# Reading a nanobody interface with ribosomal protein bL21

The target is bacterial large ribosomal subunit protein bL21: MFAVIKTGGKQYSVTAGDTITVMALEGAAGDKITFDEVLFVGAEGSAKIGAPLVAGASVTGEIAEQARSPKTLSFKKRRRQNSKRKRGHRQDLTIVRITGIEAGA

The starting nanobody, numbered sequentially along its chain: EVQLVESGGGLVQPGGSLTLSCAASGSTDINIIDAWYRQAPGKKRELVAGIDYYGYIDYMDSVKGRFTISRDNAKNSVYLQMNSLRAEDTAVYYCTAMYVNRYTGHVDTYWGQGTLVTVSS

Modelled complex:
């Protein structure tokens, strides 16, 4: 089962167990969150296409990390302790682990 | 980057048939959903039919048994066969497609310009 969700003005294809990086969300690591803007839910034998949203569908996740710069640039081999460069040039991002998909009615 | 072009709209009598076509310019992303929406004057846009990557299909209730969505992947095209047309089917029909980058999971949605279908006696 997978879904297309919309959050932070962007769209993502997700399955349970995926990790996605989205525009900043409120919360702390470990907090449960729910994505209510579901544009599509696909399961074996079934398709639910939103008009524009799939009624009753939701995607649940858990915040893994709040980040201040693109995660793909933060490899451990390139660690730097320059906090001043973080203030003017970074996007606030939230890393979320997808825990479940509710397909709705 | 993806362009969708609808064709096949026109004027038809009640009980008649039309076939709508939607041709897509190619993309390196994965096409996961193709759908037809329609909007009549003064009405909200509504889903008519859609087909997913695996070929599973969803229809709105009022068109089941009358409309058939199909896809030709070799031509990068999606079709809507509309039979037993009724006056309430009069609307602008839009094709839409969702594409996903499988490495990032980002999805982009594209819309055509629309093709008018008029059902009038």

Every structure and binding outcome here is a computed prediction, not a measurement.

## 1. D52L

Does D52L, in the binder's CDR2, leave predicted binding unchanged?

Prediction: No, binding drops sharply.

Asp52 rests against the target's Phe40 and Ala47. Leucine might seem a natural partner for those nonpolar residues, yet the mutant cannot be placed reliably. Aspartate's compactness or polarity may matter here. The starting design remains the incumbent, our best so far.

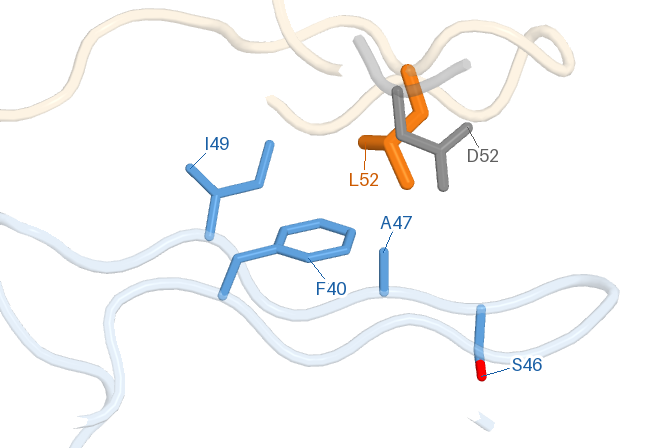
D52L near Phe40, Ala47 and Ile49, with the old side chain gray, the new one orange and target residues blue. Each close-up shows one of several predicted models, with close polar atoms joined by dashes; the text goes by what most predictions agree on, which may be fewer bonds.

## 2. D58I

Would D58I, also in CDR2, tighten or loosen the modelled grip on the target?

Prediction: Loosen it.

Asp58 hydrogen-bonds to the backbone of the target's Ile49. Isoleucine's side chain cannot do that, which may be why no dependable bound structure emerges. We keep aspartate.

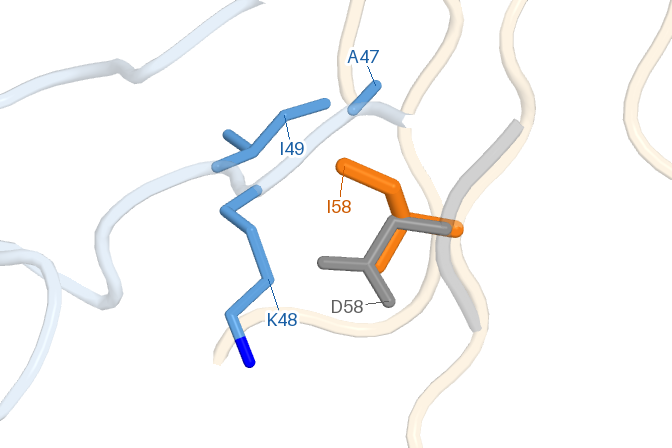
D58I laid onto the incumbent's pose, beside target Ala47, Lys48 and Ile49.

## 3. I33V

How would you classify predicted binding after I33V in CDR1: increased, decreased or unchanged?

Prediction: Greatly increased.

Isoleucine and valine both nestle against the target's Phe40 and Ile49, so the contacts alone do not explain the gain. Valine, one carbon smaller, may fit this hydrophobic patch with less crowding. This mutant becomes the incumbent.

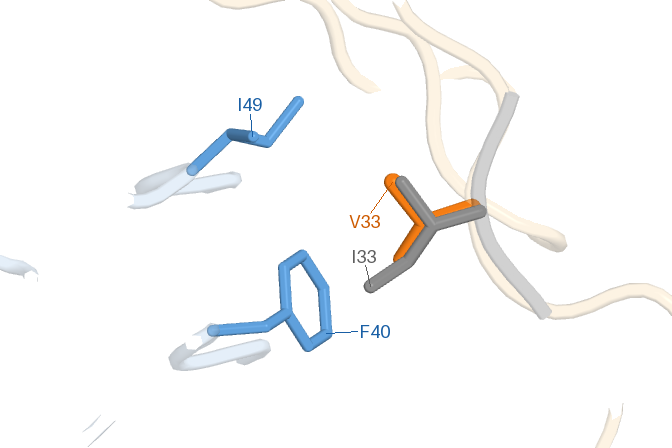
I33V beside target Phe40 and Ile49.

## 4. Y56Q

Would Y56Q, in CDR2, be expected to bind any differently from the incumbent?

Prediction: Yes, more weakly.

Tyr56 lies along the target's Glu44, Gly45 and Ser46 and hydrogen-bonds to the Gly45 backbone. Glutamine touches Gly45, Ser46 and Ala47, giving up both Glu44 and that bond. A broad ring probably covers this loop better. Tyrosine stays.

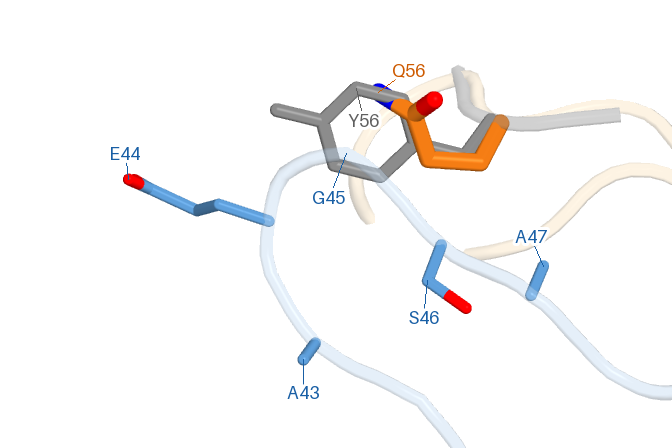
Y56Q beside the target stretch from Ala43 to Ala47.

## 5. V107Y

What does V107Y, in CDR3, do to predicted recognition of the target?

Prediction: Recognition suffers badly.

Val107 sits among the target's Val4, Gln11, Tyr12 and Ser13, its backbone hydrogen-bonded to that of Gln11. With tyrosine, the binder finds no convincing placement. The ring is plausibly too bulky to let the backbones meet, and we retain valine.

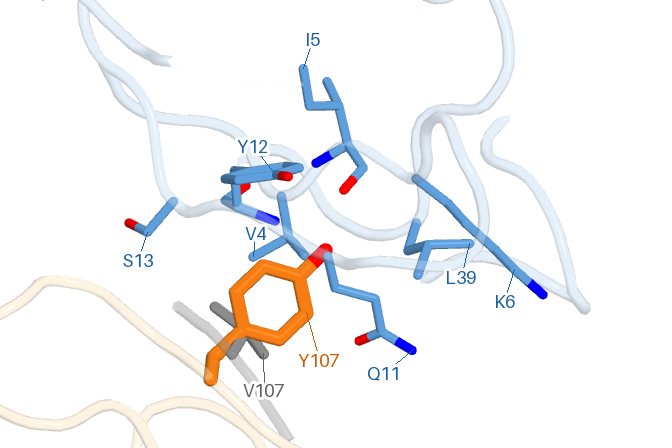
V107Y laid onto the incumbent's pose, among target residues including Val4, Gln11, Tyr12 and Ser13.

## 6. V107P

Is the V107P mutant a stronger or weaker predicted binder than the incumbent?

Prediction: Far weaker.

Proline is close to valine in size, but it lacks a backbone NH and restricts the chain's shape. It probably disrupts pairing with the target strand at Gln11, though the modelled complex is too uncertain to show this. Val107 stays.

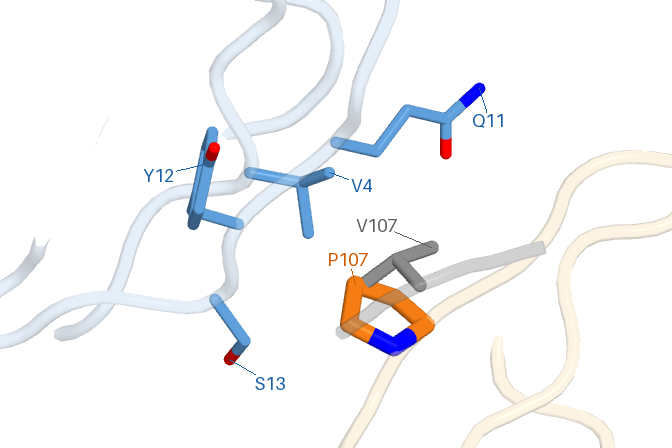
V107P near target Val4, Gln11, Tyr12 and Ser13.

## 7. M98W

Does M98W, in CDR3, leave computed binding unchanged?

Prediction: Yes, essentially unchanged.

Met98 leans on the target's Val4 and Leu39. Tryptophan keeps both and reaches Phe40, while the binder's Tyr54 and Asp58 gain contacts with target Phe2 and Ala47, respectively. This hydrophobic surface seems to accept a large ring, but added contact need not bring added benefit. Methionine is retained.

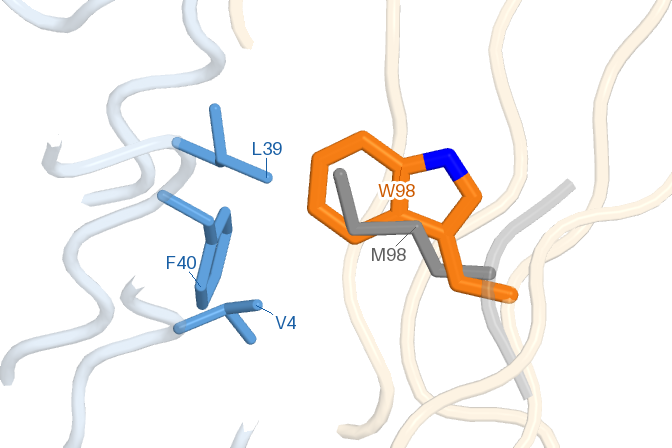
M98W beside target Val4, Leu39 and Phe40.

## 8. I57T

Would I57T, in CDR2, tighten or loosen the predicted grip?

Prediction: Tighten it.

Both residues only graze the target's Ala47, so contacts offer no explanation. Perhaps threonine suits an exposed position by adding polarity while keeping isoleucine's branching at the beta carbon. I57T joins I33V in the incumbent.

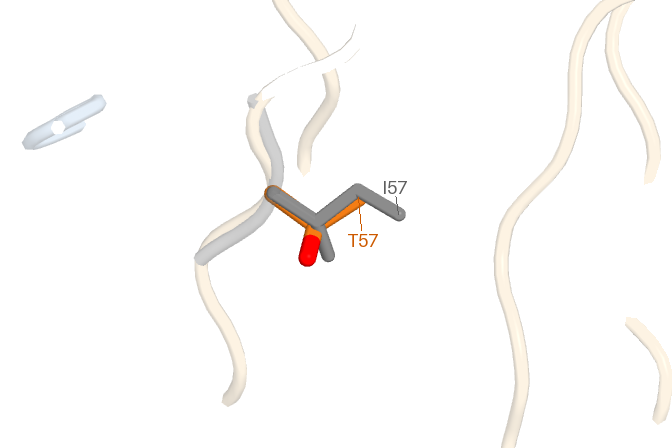
I57T, with no target residue close enough to be drawn.

## 9. I51P

Is modelled binding increased, decreased or unchanged by I51P in CDR2?

Prediction: Greatly decreased.

Ile51 hardly meets the target's Ile49, yet proline leaves the binder without a reliable position on the target. The likely cause is internal: proline may distort the backbone that presents the neighbouring Asp52. The edit is dropped.

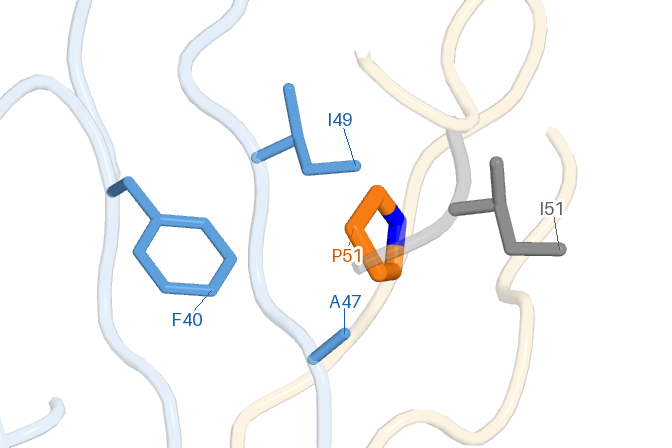
I51P laid onto the incumbent's pose, near target Phe40, Ala47 and Ile49.

## 10. D58G

Would D58G make the nanobody's predicted binding any different from the incumbent's?

Prediction: Yes, much weaker.

Glycine loses Asp58's hydrogen bond to the target's Ile49 backbone and merely brushes Ala47. Elsewhere, binder Leu47 leaves target Ala51, and binder Tyr56 loses its bond to target Gly45. New contacts from binder Ala35 and Tyr54 to target Ile49 and Phe2, respectively, do not compensate. Together with D58I, this suggests that aspartate's bond anchors CDR2. Asp58 stays.

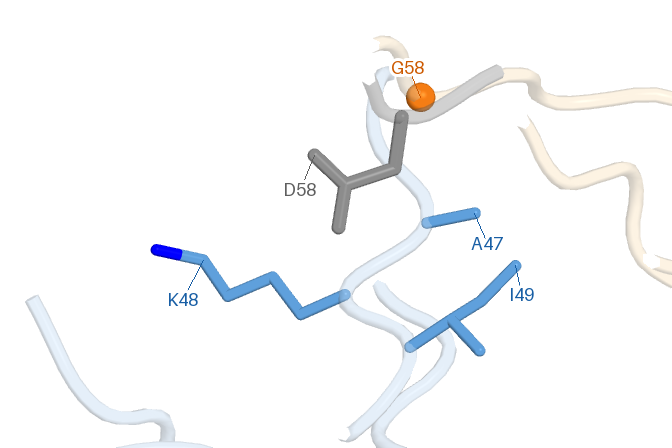
D58G beside target Ala47, Lys48 and Ile49.

## 11. I51M

How might I51M affect modelled recognition of the target?

Prediction: Recognition looks essentially the same.

Methionine, like isoleucine, only skims the target's Ile49. Set beside the proline result, this suggests that position 51 matters more for backbone shape than for touching the target. The incumbent keeps isoleucine.

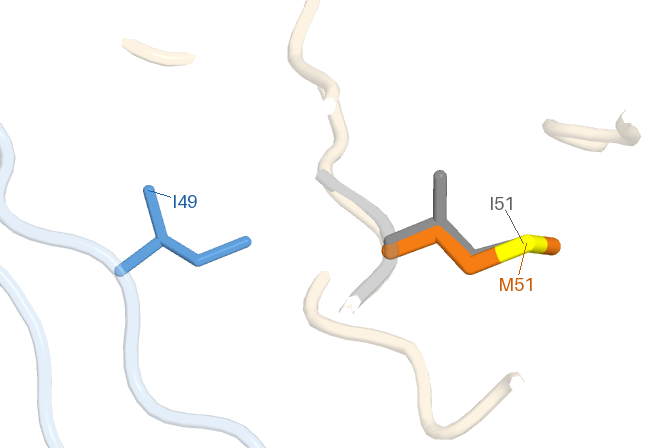
I51M near target Ile49.

## 12. M98Y

Should we expect the M98Y mutant to bind more strongly or more weakly than the incumbent?

Prediction: Far more weakly.

Tyrosine holds on to the target's Leu39 but loses Val4, which methionine and tryptophan both reach. Size alone is an unlikely cause, since tryptophan is larger. The ring's shape or its hydroxyl may suit this nonpolar patch poorly. Met98 remains.

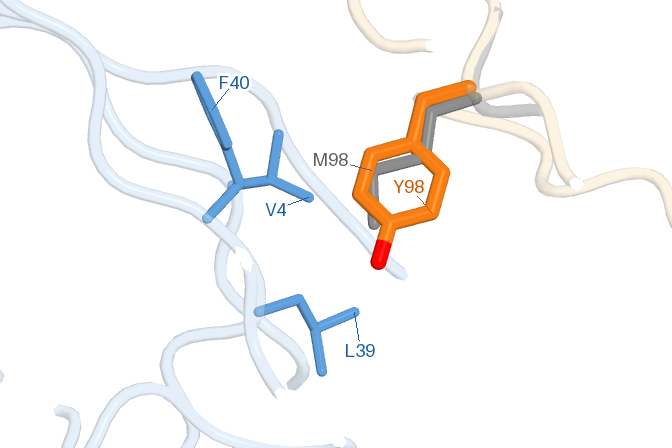
M98Y near target Val4, Leu39 and Phe40.

## 13. H106E

Does H106E, in CDR3, leave predicted binding where it was?

Prediction: No, binding goes up.

Histidine and glutamate both lie against the target's Tyr12, so no new contact accounts for the gain. A negative charge may be welcome near the target's Lys10, although this mutant shows no salt bridge between them. H106E is carried forward.

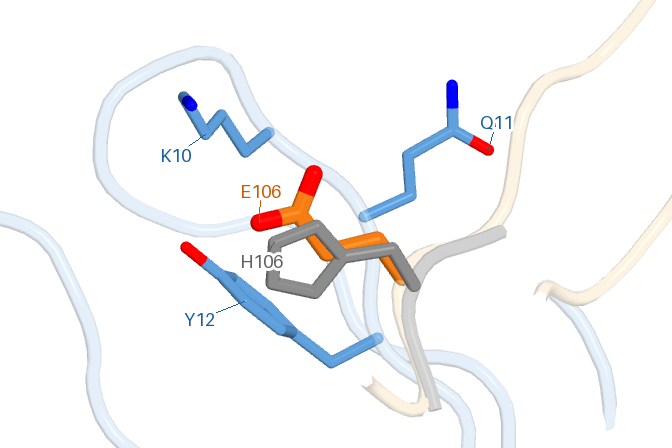
H106E beside target Lys10, Gln11 and Tyr12.

## 14. Y56Q

With I57T and H106E now in place, would Y56Q tighten or loosen the computed grip?

Prediction: Loosen it.

This time glutamine hydrogen-bonds to the target backbone at Ala43, Gly45 and Ser46. It still rests on Gly45 and Ser46 but lacks tyrosine's contact with Glu44. Extra hydrogen bonds apparently cannot replace the ring's coverage, perhaps because they cost bonds to water. We keep Tyr56.

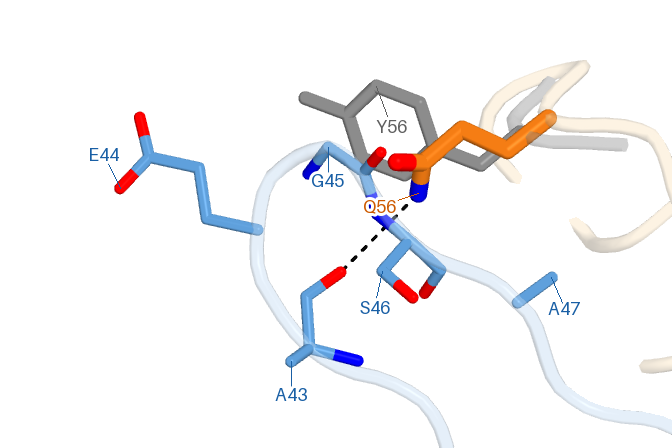
Y56Q near target Ala43, Glu44, Gly45 and Ser46.

## 15. T109S

Would you class predicted binding with T109S, in CDR3, as increased, decreased or unchanged?

Prediction: About unchanged.

Serine preserves threonine's hydrogen bond to the target's Gln11. Both carry a hydroxyl, and threonine's extra methyl group seems to add little. The incumbent stands.

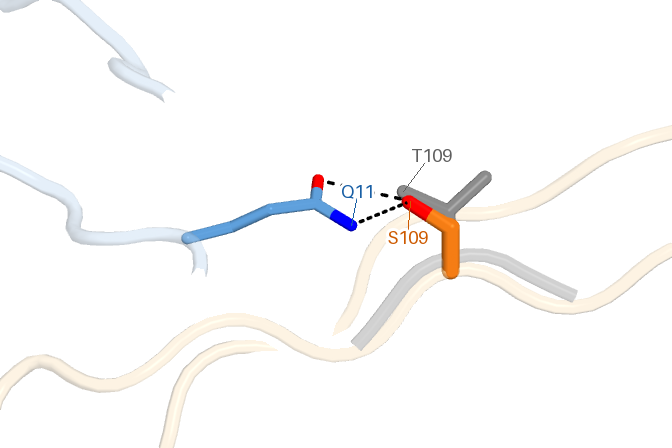
T109S beside target Gln11.

## 16. T57A

Would the T57A mutant be predicted to bind any differently from the incumbent?

Prediction: Yes, more weakly.

Alanine makes the same glancing contact with the target's Ala47, leaving the loss unexplained at the interface. Threonine outperforms both isoleucine and alanine, possibly because it alone combines polarity with strand-favouring branching. Thr57 stays.

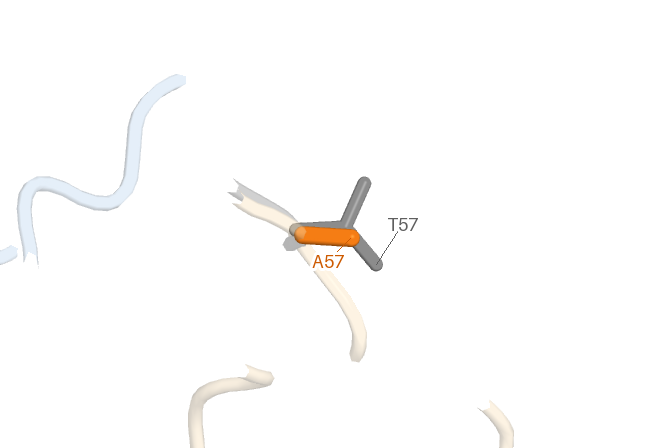
T57A, with no target residue near enough to appear.

## 17. V100T

What effect does V100T, in CDR3, have on predicted recognition?

Prediction: Recognition looks much the same.

Either side chain scarcely reaches the target's Ser13, which may explain why swapping a methyl for a hydroxyl matters little. The binder's Glu106 gains a salt bridge to target Lys10, without a clear overall benefit. Val100 is kept.

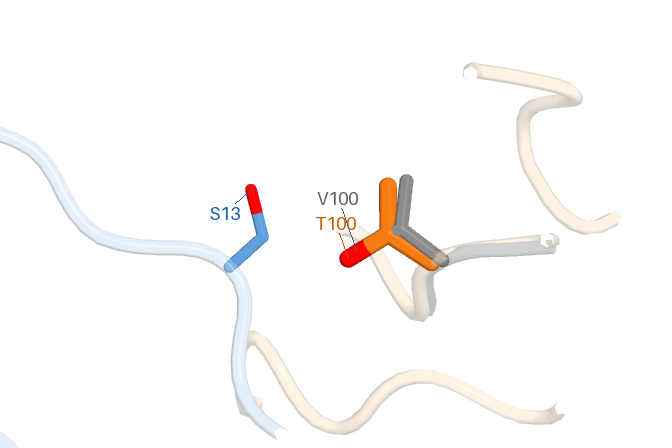
V100T near target Ser13.

## 18. M98I

Is the M98I mutant modelled as a stronger or weaker binder than the incumbent?

Prediction: Much weaker.

Methionine spans the target's Val4 and Leu39, whereas isoleucine yields no trustworthy complex. Isoleucine is hydrophobic too, but shorter and branched near the backbone, so it may lack the reach of methionine or tryptophan. Met98 stays.

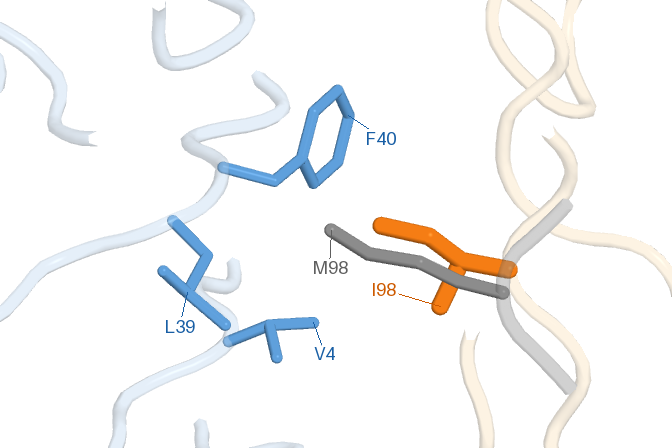
M98I near target Val4, Leu39 and Phe40.

## What does bL21 want from a binder?

The best design carries I33V+I57T+H106E and is predicted to bind far better than the start, in a confidently modelled complex.

Its sequence: EVQLVESGGGLVQPGGSLTLSCAASGSTDINIVDAWYRQAPGKKRELVAGIDYYGYTDYMDSVKGRFTISRDNAKNSVYLQMNSLRAEDTAVYYCTAMYVNRYTGEVDTYWGQGTLVTVSS

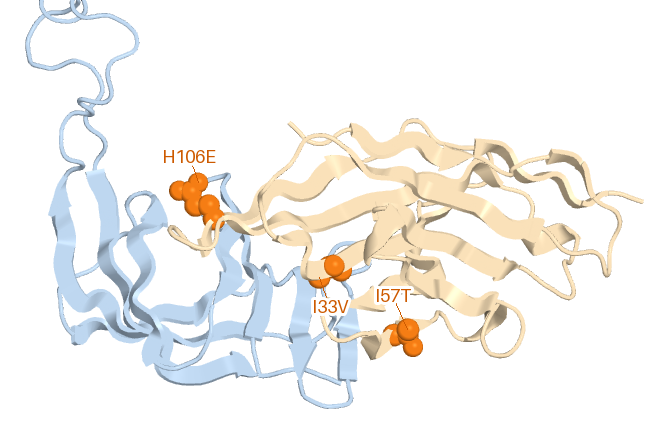
The whole final complex, with the target pale blue, the binder pale orange and side chains that differ from the start as orange spheres.

Around the target's Phe40 and Ile49, the predictions favour compact side chains: valine at binder position 33 and aspartate at 52. They also favour Asp58 bonding to the target's Ile49 backbone, Tyr56 covering the target loop at Gly45, and polar, branched threonine at the peripheral position 57. The framework contributes through Tyr37, bonded to the target's Gly50 backbone, and Leu47, against target Ile49 and Ala51, though neither is varied here.

Along the target strand from Gln11 to Ser13, the predictions favour backbone pairing through the binder's Gly105 and Val107, with glutamate at 106 and either threonine or serine at 109. Position 98 does best with methionine or tryptophan, hydrophobic residues that reach both Val4 and Leu39 on the target.

The predictions argue against proline at binder positions 51 and 107, a bulky ring at 107, leucine at 52, glutamine at 56, tyrosine or isoleucine at 98, and giving up the hydrogen bond at 58. They appear to reward a close fit more than added contacts.